# A minibinder for a Streptomyces Holliday junction resolvase

Target, Holliday junction resolvase from Streptomyces (possibly a single domain): MSKSKAKGTRAETEVVKYLRQWWPAAERRALSGALDKGDIAGIPGLVIEVKAAATQLIGPWQRETLTEMENASAETGMLVVKRPRKPVSVWDAYLLRVGTLDILADFPEGSPSWLRMDLALGASLLQSLGY

Starting binder: SEEEEERHRNEMALLRLIAAALGKGMSPKQVLDMINELPKLSDEEKKKVVEALKKEFGTSEEEAKEILKYILKGKKIMKLKVDENGALLFRPIN

Computed backbone of the complex, before any changes:
Amino acid sequence: MSKSKAKGTRAETEVVKYLRQWWPAAERRALSGALDKGDIAGIPGLVIEVKAAATQLIGPWQRETLTEMENASAETGMLVVKRPRKPVSVWDAYLLRVGTLDILADFPEGSPSWLRMDLALGASLLQSLGY
Amino acid sequence: SEEEEERHRNEMALLRLIAAALGKGMSPKQVLDMINELPKLSDEEKKKVVEALKKEFGTSEEEAKEILKYILKGKKIMKLKVDENGALLFRPIN
């Protein structure tokens, strides 16, 4: 296993362990396959992608997350990006505004499509919305 | 833990306040400025904030006061801006 693959696997495991306090059934998705459905299973309606690469490819990773949502017929998605030397609770969580924050308030046309927050807050927000 | 759960509840309440302000058409900068001015409010103005929280979000007076206390006692500078990738960034510590 390459060092990059091992780092990605450790990050996914760390996120799963952390998210179990909200979603006890969360587990690493073991599926191979032509249709990627994200890195974490066990949370109905939600696709989660986890990235731990040194080079930040946020745009491409956000698009990958959207593709995974489509593949899984998920209601929404979350991209989690490791912050080096930070606890998992404050890793970056990118959430879609539509279907999450825009339930709490009406947003003007042209508002950002993605939200970025600490993973702990992102998980709390999603759980409060019924995920 | 109970402390962690309370912090999550308070952060969610703050997020609701931020969402409401953004939804009324305030910019991220205007919202951040508003939050940073909360510690400077008079006691009378703070009471008005408590009443607004009770009305807008259906909290008890005690809950609204605890949320306001949380904001006021935090010496954290909140990041609220559109980041380099176009995402709306919420972060309580700078």

All structures here are computed, and every change in binding is a prediction rather than a measurement.

## Helix 1 and strand 2

Round 1 makes R16Y/F90R in the binder. R16, in helix 1, rests against target L104, while F90, in strand 2, pairs its backbone with target R116 and contacts M117. Predicted binding is much weaker, with no reliable placement on the target. A charge may be unwelcome beside methionine, though R16Y could also be responsible.

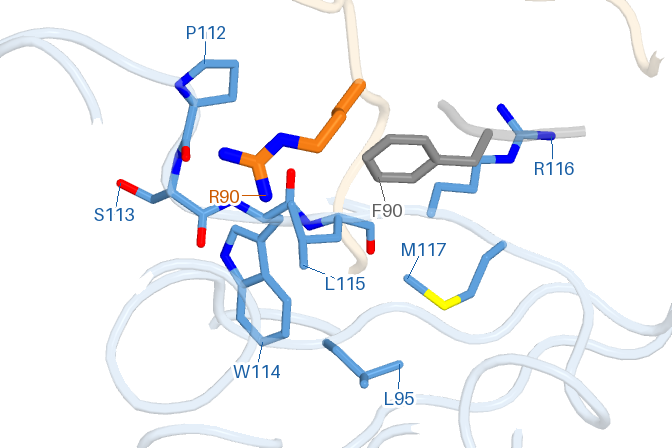
F90R laid onto the earlier pose near target L115, R116 and M117, with the old side chain gray, the new one orange and target residues blue. In every panel, a dashed line is a polar contact in that particular model; some don't hold up in repeat predictions, and the text doesn't count them.

Round 2 tries M12F/N85P/L88Y/F90I. Helix residue M12 lies against target L121, S124 and L125, and loop residue N85 against target I58. L88 contacts target P112 and L115 and forms backbone hydrogen bonds with W114 and R116, extending the pairing at F90. The set is predicted to impair binding severely, and no dependable pose emerges. Reshaping both paired strand residues may disturb their fit.

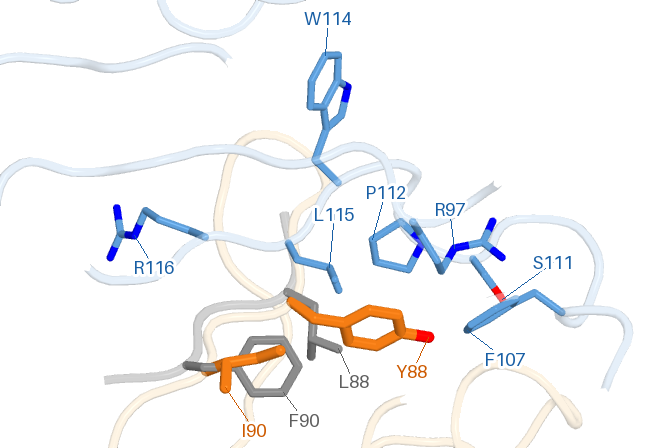
L88Y and F90I with target P112, W114, L115 and R116.

Round 3 is H8L/L88S/R91W. H8 touches target W22, L88 covers target L115, and R91 forms salt bridges with target D92 and D118, close to the like-charged R83 and R116. Predicted binding falls sharply. The binder shifts and L8 reaches target S124 and L125, but S88 and W91 only graze the target. Losing the strand's pairing and salt bridges probably outweighs the helix's new contacts.

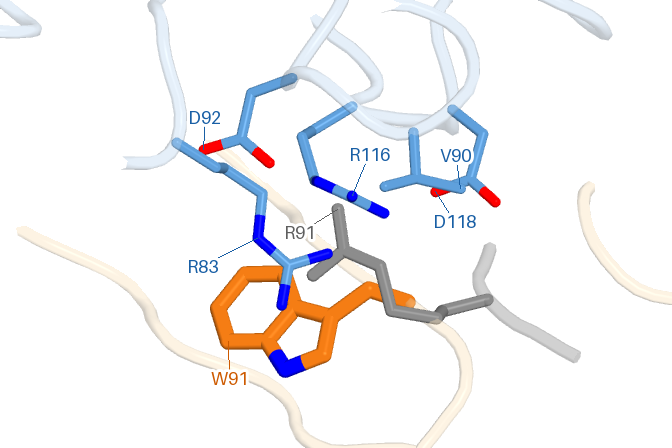
R91W among target R83, D92, R116 and D118.

In round 4, L22Y/L89A replaces a helix leucine touching target F107 and a strand leucine touching target R116. Predicted binding is far weaker. Both new residues keep those partners, and although binder H8 leaves target W22, the contacts do not explain so large a drop.

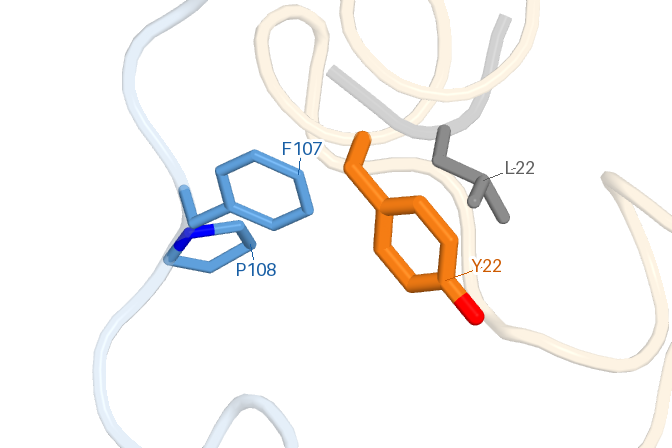
L22Y beside target F107 and P108.

## The strands and their connecting loop

Round 5 makes D83N/F90L, still on the starting design. D83, in strand 1, forms a salt bridge with target R116, whose backbone pairs with F90. Binding is predicted to suffer greatly, and the binder has no trustworthy pose. Asparagine lacks aspartate's charge, so the missing salt bridge is a plausible cause.

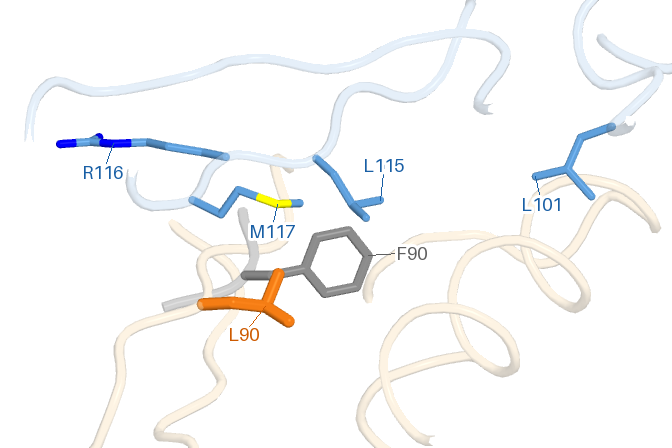
F90L near target L101, L115, R116 and M117.

Round 6 combines E11Y/F90S. E11, in helix 1, just brushes target L121, and F90 lies against target M117. Predicted binding is much weaker, again without a settled pose. Serine may be too small and polar for this site, but its effect cannot be separated from the tyrosine's.

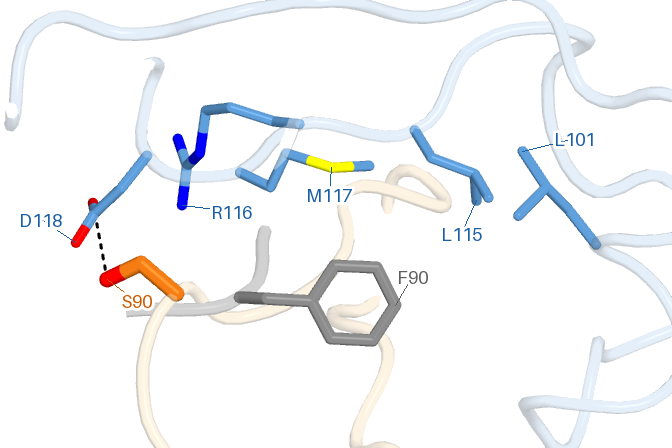
F90S near target L115, R116, M117 and D118.

Round 7 tests M12S/A87L. M12 sits on the target helix bearing L121 and L125, and A87, in strand 2, fits against target Y94 and W114. The pair is predicted to impair binding heavily, leaving the complex uncertain. Serine likely gives up hydrophobic contact, while leucine may crowd the aromatic rings.

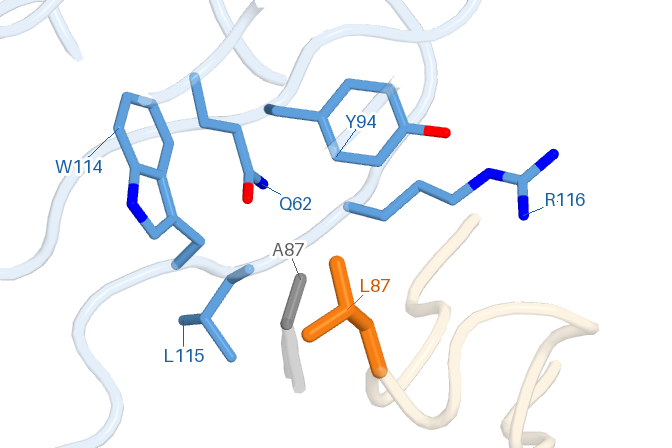
A87L beside target Y94 and W114.

In round 8, E4Y/N85S changes a helix residue that skims target Y18 and Q21 and the loop residue touching target I58. Predicted binding is essentially unchanged, and neither substitution is kept. Y4 hydrogen-bonds to target Y18 and S85 still meets I58, while binder H8 loses target W22. These peripheral contacts seem to matter little, or to cancel.

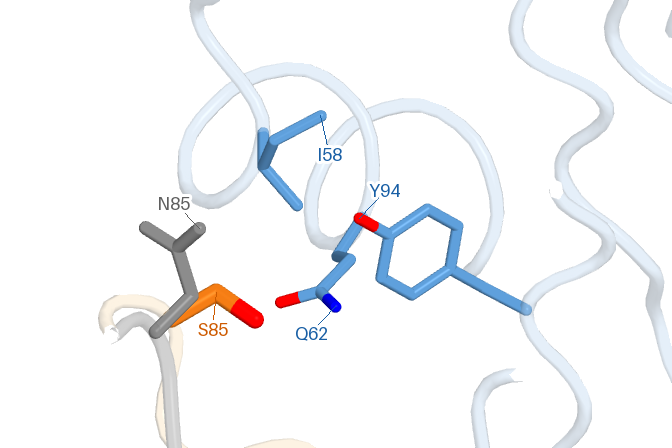
N85S near target I58, Q62 and Y94.

Round 9 tries D83E/G86K/F90L. D83 and F90 both engage target R116, and G86, in strand 2, lightly touches target P112 and W114. Predicted binding weakens greatly, and no reliable pose is found. Glutamate keeps the charge but may reach too far, and lysine may strain a backbone shape that glycine allows.

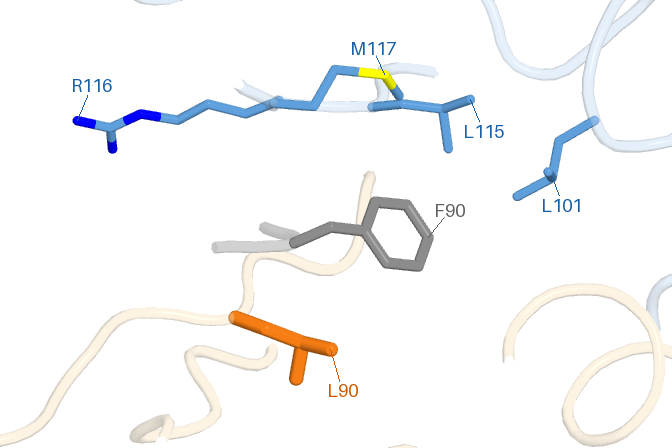
F90L laid onto the earlier pose, with target L115, R116 and M117.

## The helices and position 90

Round 10 makes E4I/H8Q/F90L. E4 skims target Y18 and Q21, H8 touches target W22, and F90 contacts target M117. Predicted binding is stronger, and this becomes the best design so far. I4 and Q8 have no lasting target contact, while L90 keeps the backbone pairing. The binder shifts, bringing its L15, A19 and L22 against target M117, V98 and L115 respectively, and drawing L15 and A19 off target L101. The reseated helix may explain the gain. Since leucine is tolerated here, the losses in rounds 5 and 9 more likely involve its companions, both sets of which alter D83.

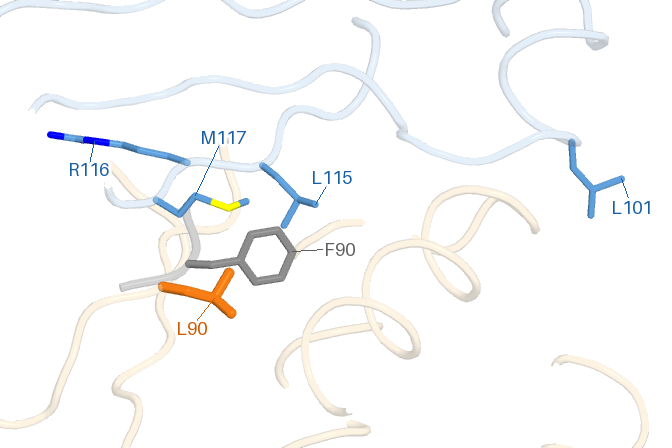
F90L with target L101, L115, R116 and M117.

Round 11 adds R16I/E84W/L88K to this design. R16 now only grazes target L125, loop residue E84 brushes target R116, and L88 pairs with the target strand while covering L115. Predicted binding is far weaker, with no dependable pose. Every replacement of L88 has accompanied a large loss, suggesting that leucine suits this nonpolar spot, though none was made alone.

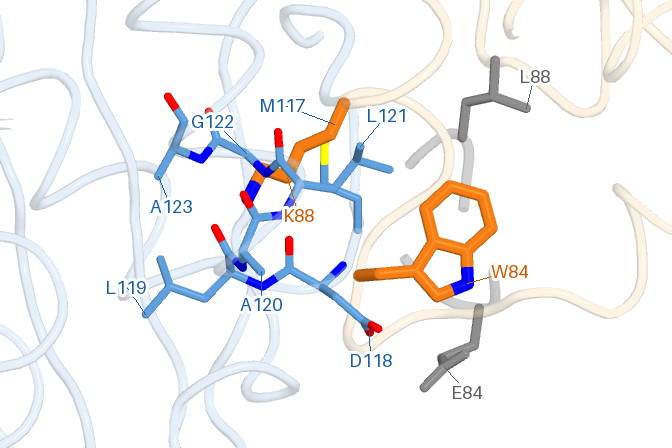
L88K and E84W laid onto the earlier pose, with target M117 through A123.

Round 12 is E11M/D83E/A87E/L90F. E11 is marginally in contact with target L121, D83 and L90 engage target R116, and A87 sits against target Y94 and W114. The combination is predicted to impair binding badly and cannot be placed with confidence. A larger, charged residue may fit poorly at 87, and D83 is again disturbed.

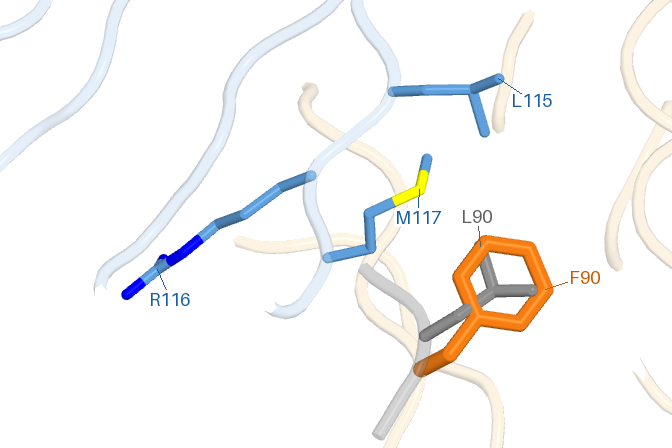
L90F laid onto the earlier pose, beside target L115, R116 and M117.

Round 13 pairs E56Q/L90F. E56, in helix 3, has no persistent target contact, and L90 bonds to target R116 through its backbone. Binding is predicted to improve, and both substitutions carry forward. Q56 meets target L101, and F90 keeps the pairing while reaching target L121. Binder L15 gains target L115 and binder K24 gains target A105, though binder A19 leaves target V98. A neutral glutamine and a larger ring may both suit the neighboring leucines.

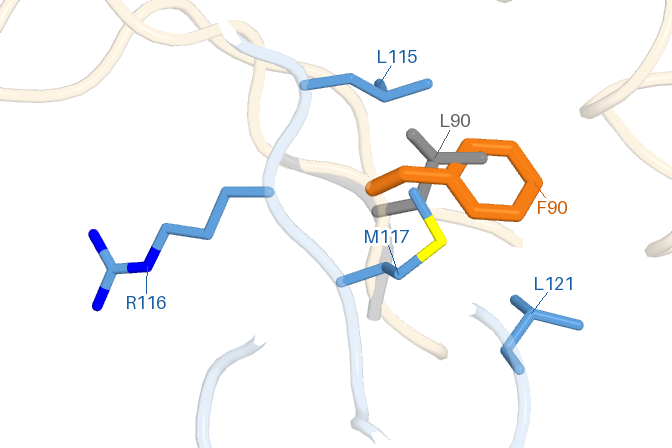
L90F among target L115, R116, M117 and L121.

## Along helix 1 and the adjoining strand

Round 14 applies L22V/E84D/R91W to the best design so far. L22 rests on target L115, E84 brushes target R116, and R91 forms a salt bridge with target D92. Predicted binding drops steeply, and the pose is unresolved. As in round 3, tryptophan cannot supply R91's charge, and the shorter valine may fall short of L115.

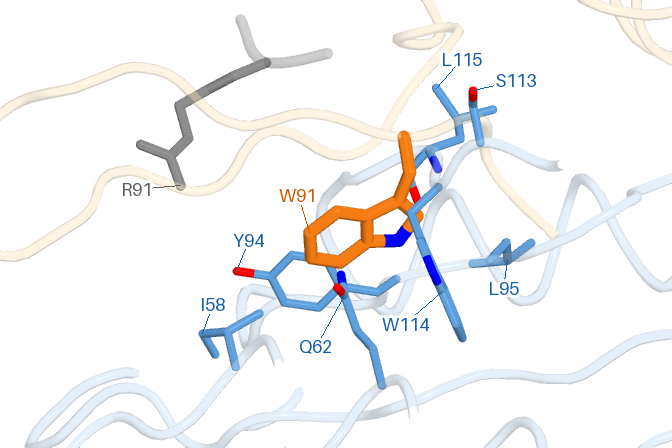
R91W laid onto the earlier pose, with target Y94, W114 and L115.

Round 15 tests E11D/M12F/M26I/K55G. E11 skims target L121, M12 contacts target S124 and L125, loop residue M26 grazes target S113, and K55, in helix 3, has no stable partner. Predicted binding is much weaker. F12 adds target L121 and I26 reaches target F107, but D11 and G55 hold no steady contact, and binder I18 loses target L115. The contacts leave the loss largely unexplained, though glycine may destabilize helix 3.

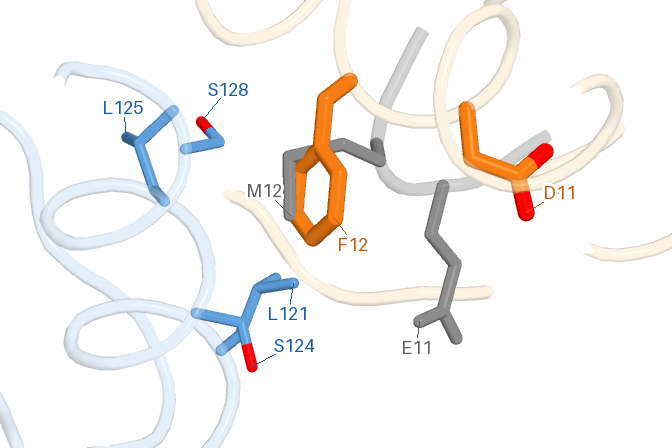
M12F and E11D facing target L121, S124, L125 and S128.

Round 16 makes Q8H/A19N/G23E/L89D. Q8 has no regular partner, A19 lightly touches target V98, L115 and L125, G23 skims target T100, and L89 lies along target R116. Predicted binding is stronger, and all four are kept. The pose shifts, with H8 just reaching target L121 and S124. N19 hydrogen-bonds to target R97 and contacts L125, E23 forms a salt bridge with R97, and binder L22 settles against it too. D89 takes over the salt bridge to target R116 from D83. Complementing both arginines probably drives the gain, although no substitution is isolated.

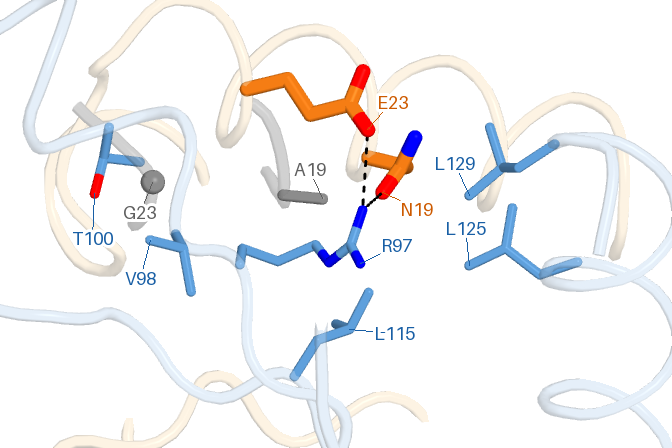
A19N and G23E near target R97, V98, T100 and L125.

## The whole interface

The best design overall comes from round 16 and differs from the start by E4I/A19N/G23E/E56Q/L89D. Its predicted binding is far stronger than the start's, and its interface is modelled with confidence.

Final binder: SEEIEERHRNEMALLRLINAALEKGMSPKQVLDMINELPKLSDEEKKKVVEALKKQFGTSEEEAKEILKYILKGKKIMKLKVDENGALDFRPIN

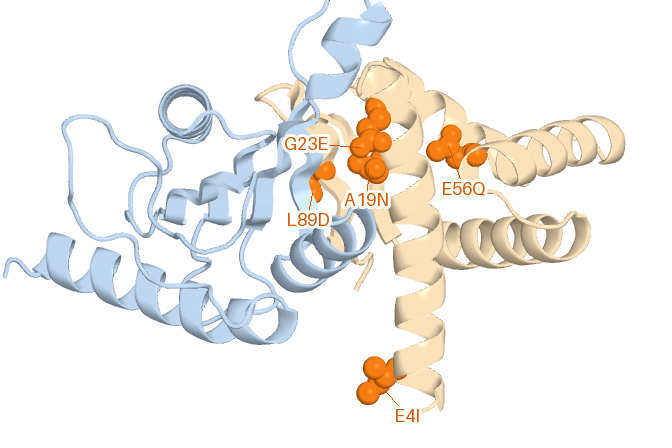
The final complex, with the target pale blue, the binder pale orange and side chains that differ from the start as orange spheres.

The predictions favor a binder strand whose backbone pairs with target W114 and R116 through positions 88 and 90. That strand does best with a small residue at 87 against target Y94 and W114, leucine at 88 over target L115, and phenylalanine or leucine at 90. Alongside it, hydrophobic M12, L15, I18 and L22 cover the target surface formed by L115, M117, L121 and L125.

Around this core, the predictions favor matched polar groups: N19 and E23 for target R97, an aspartate at 83 or 89 for target R116, and R91 for target D92. They disfavor designs with bulk at 87, small polar or charged residues at 88 and 90, tryptophan at 91, or replacements of M12 or D83. Because substitutions always came in groups, each of these preferences remains an inference.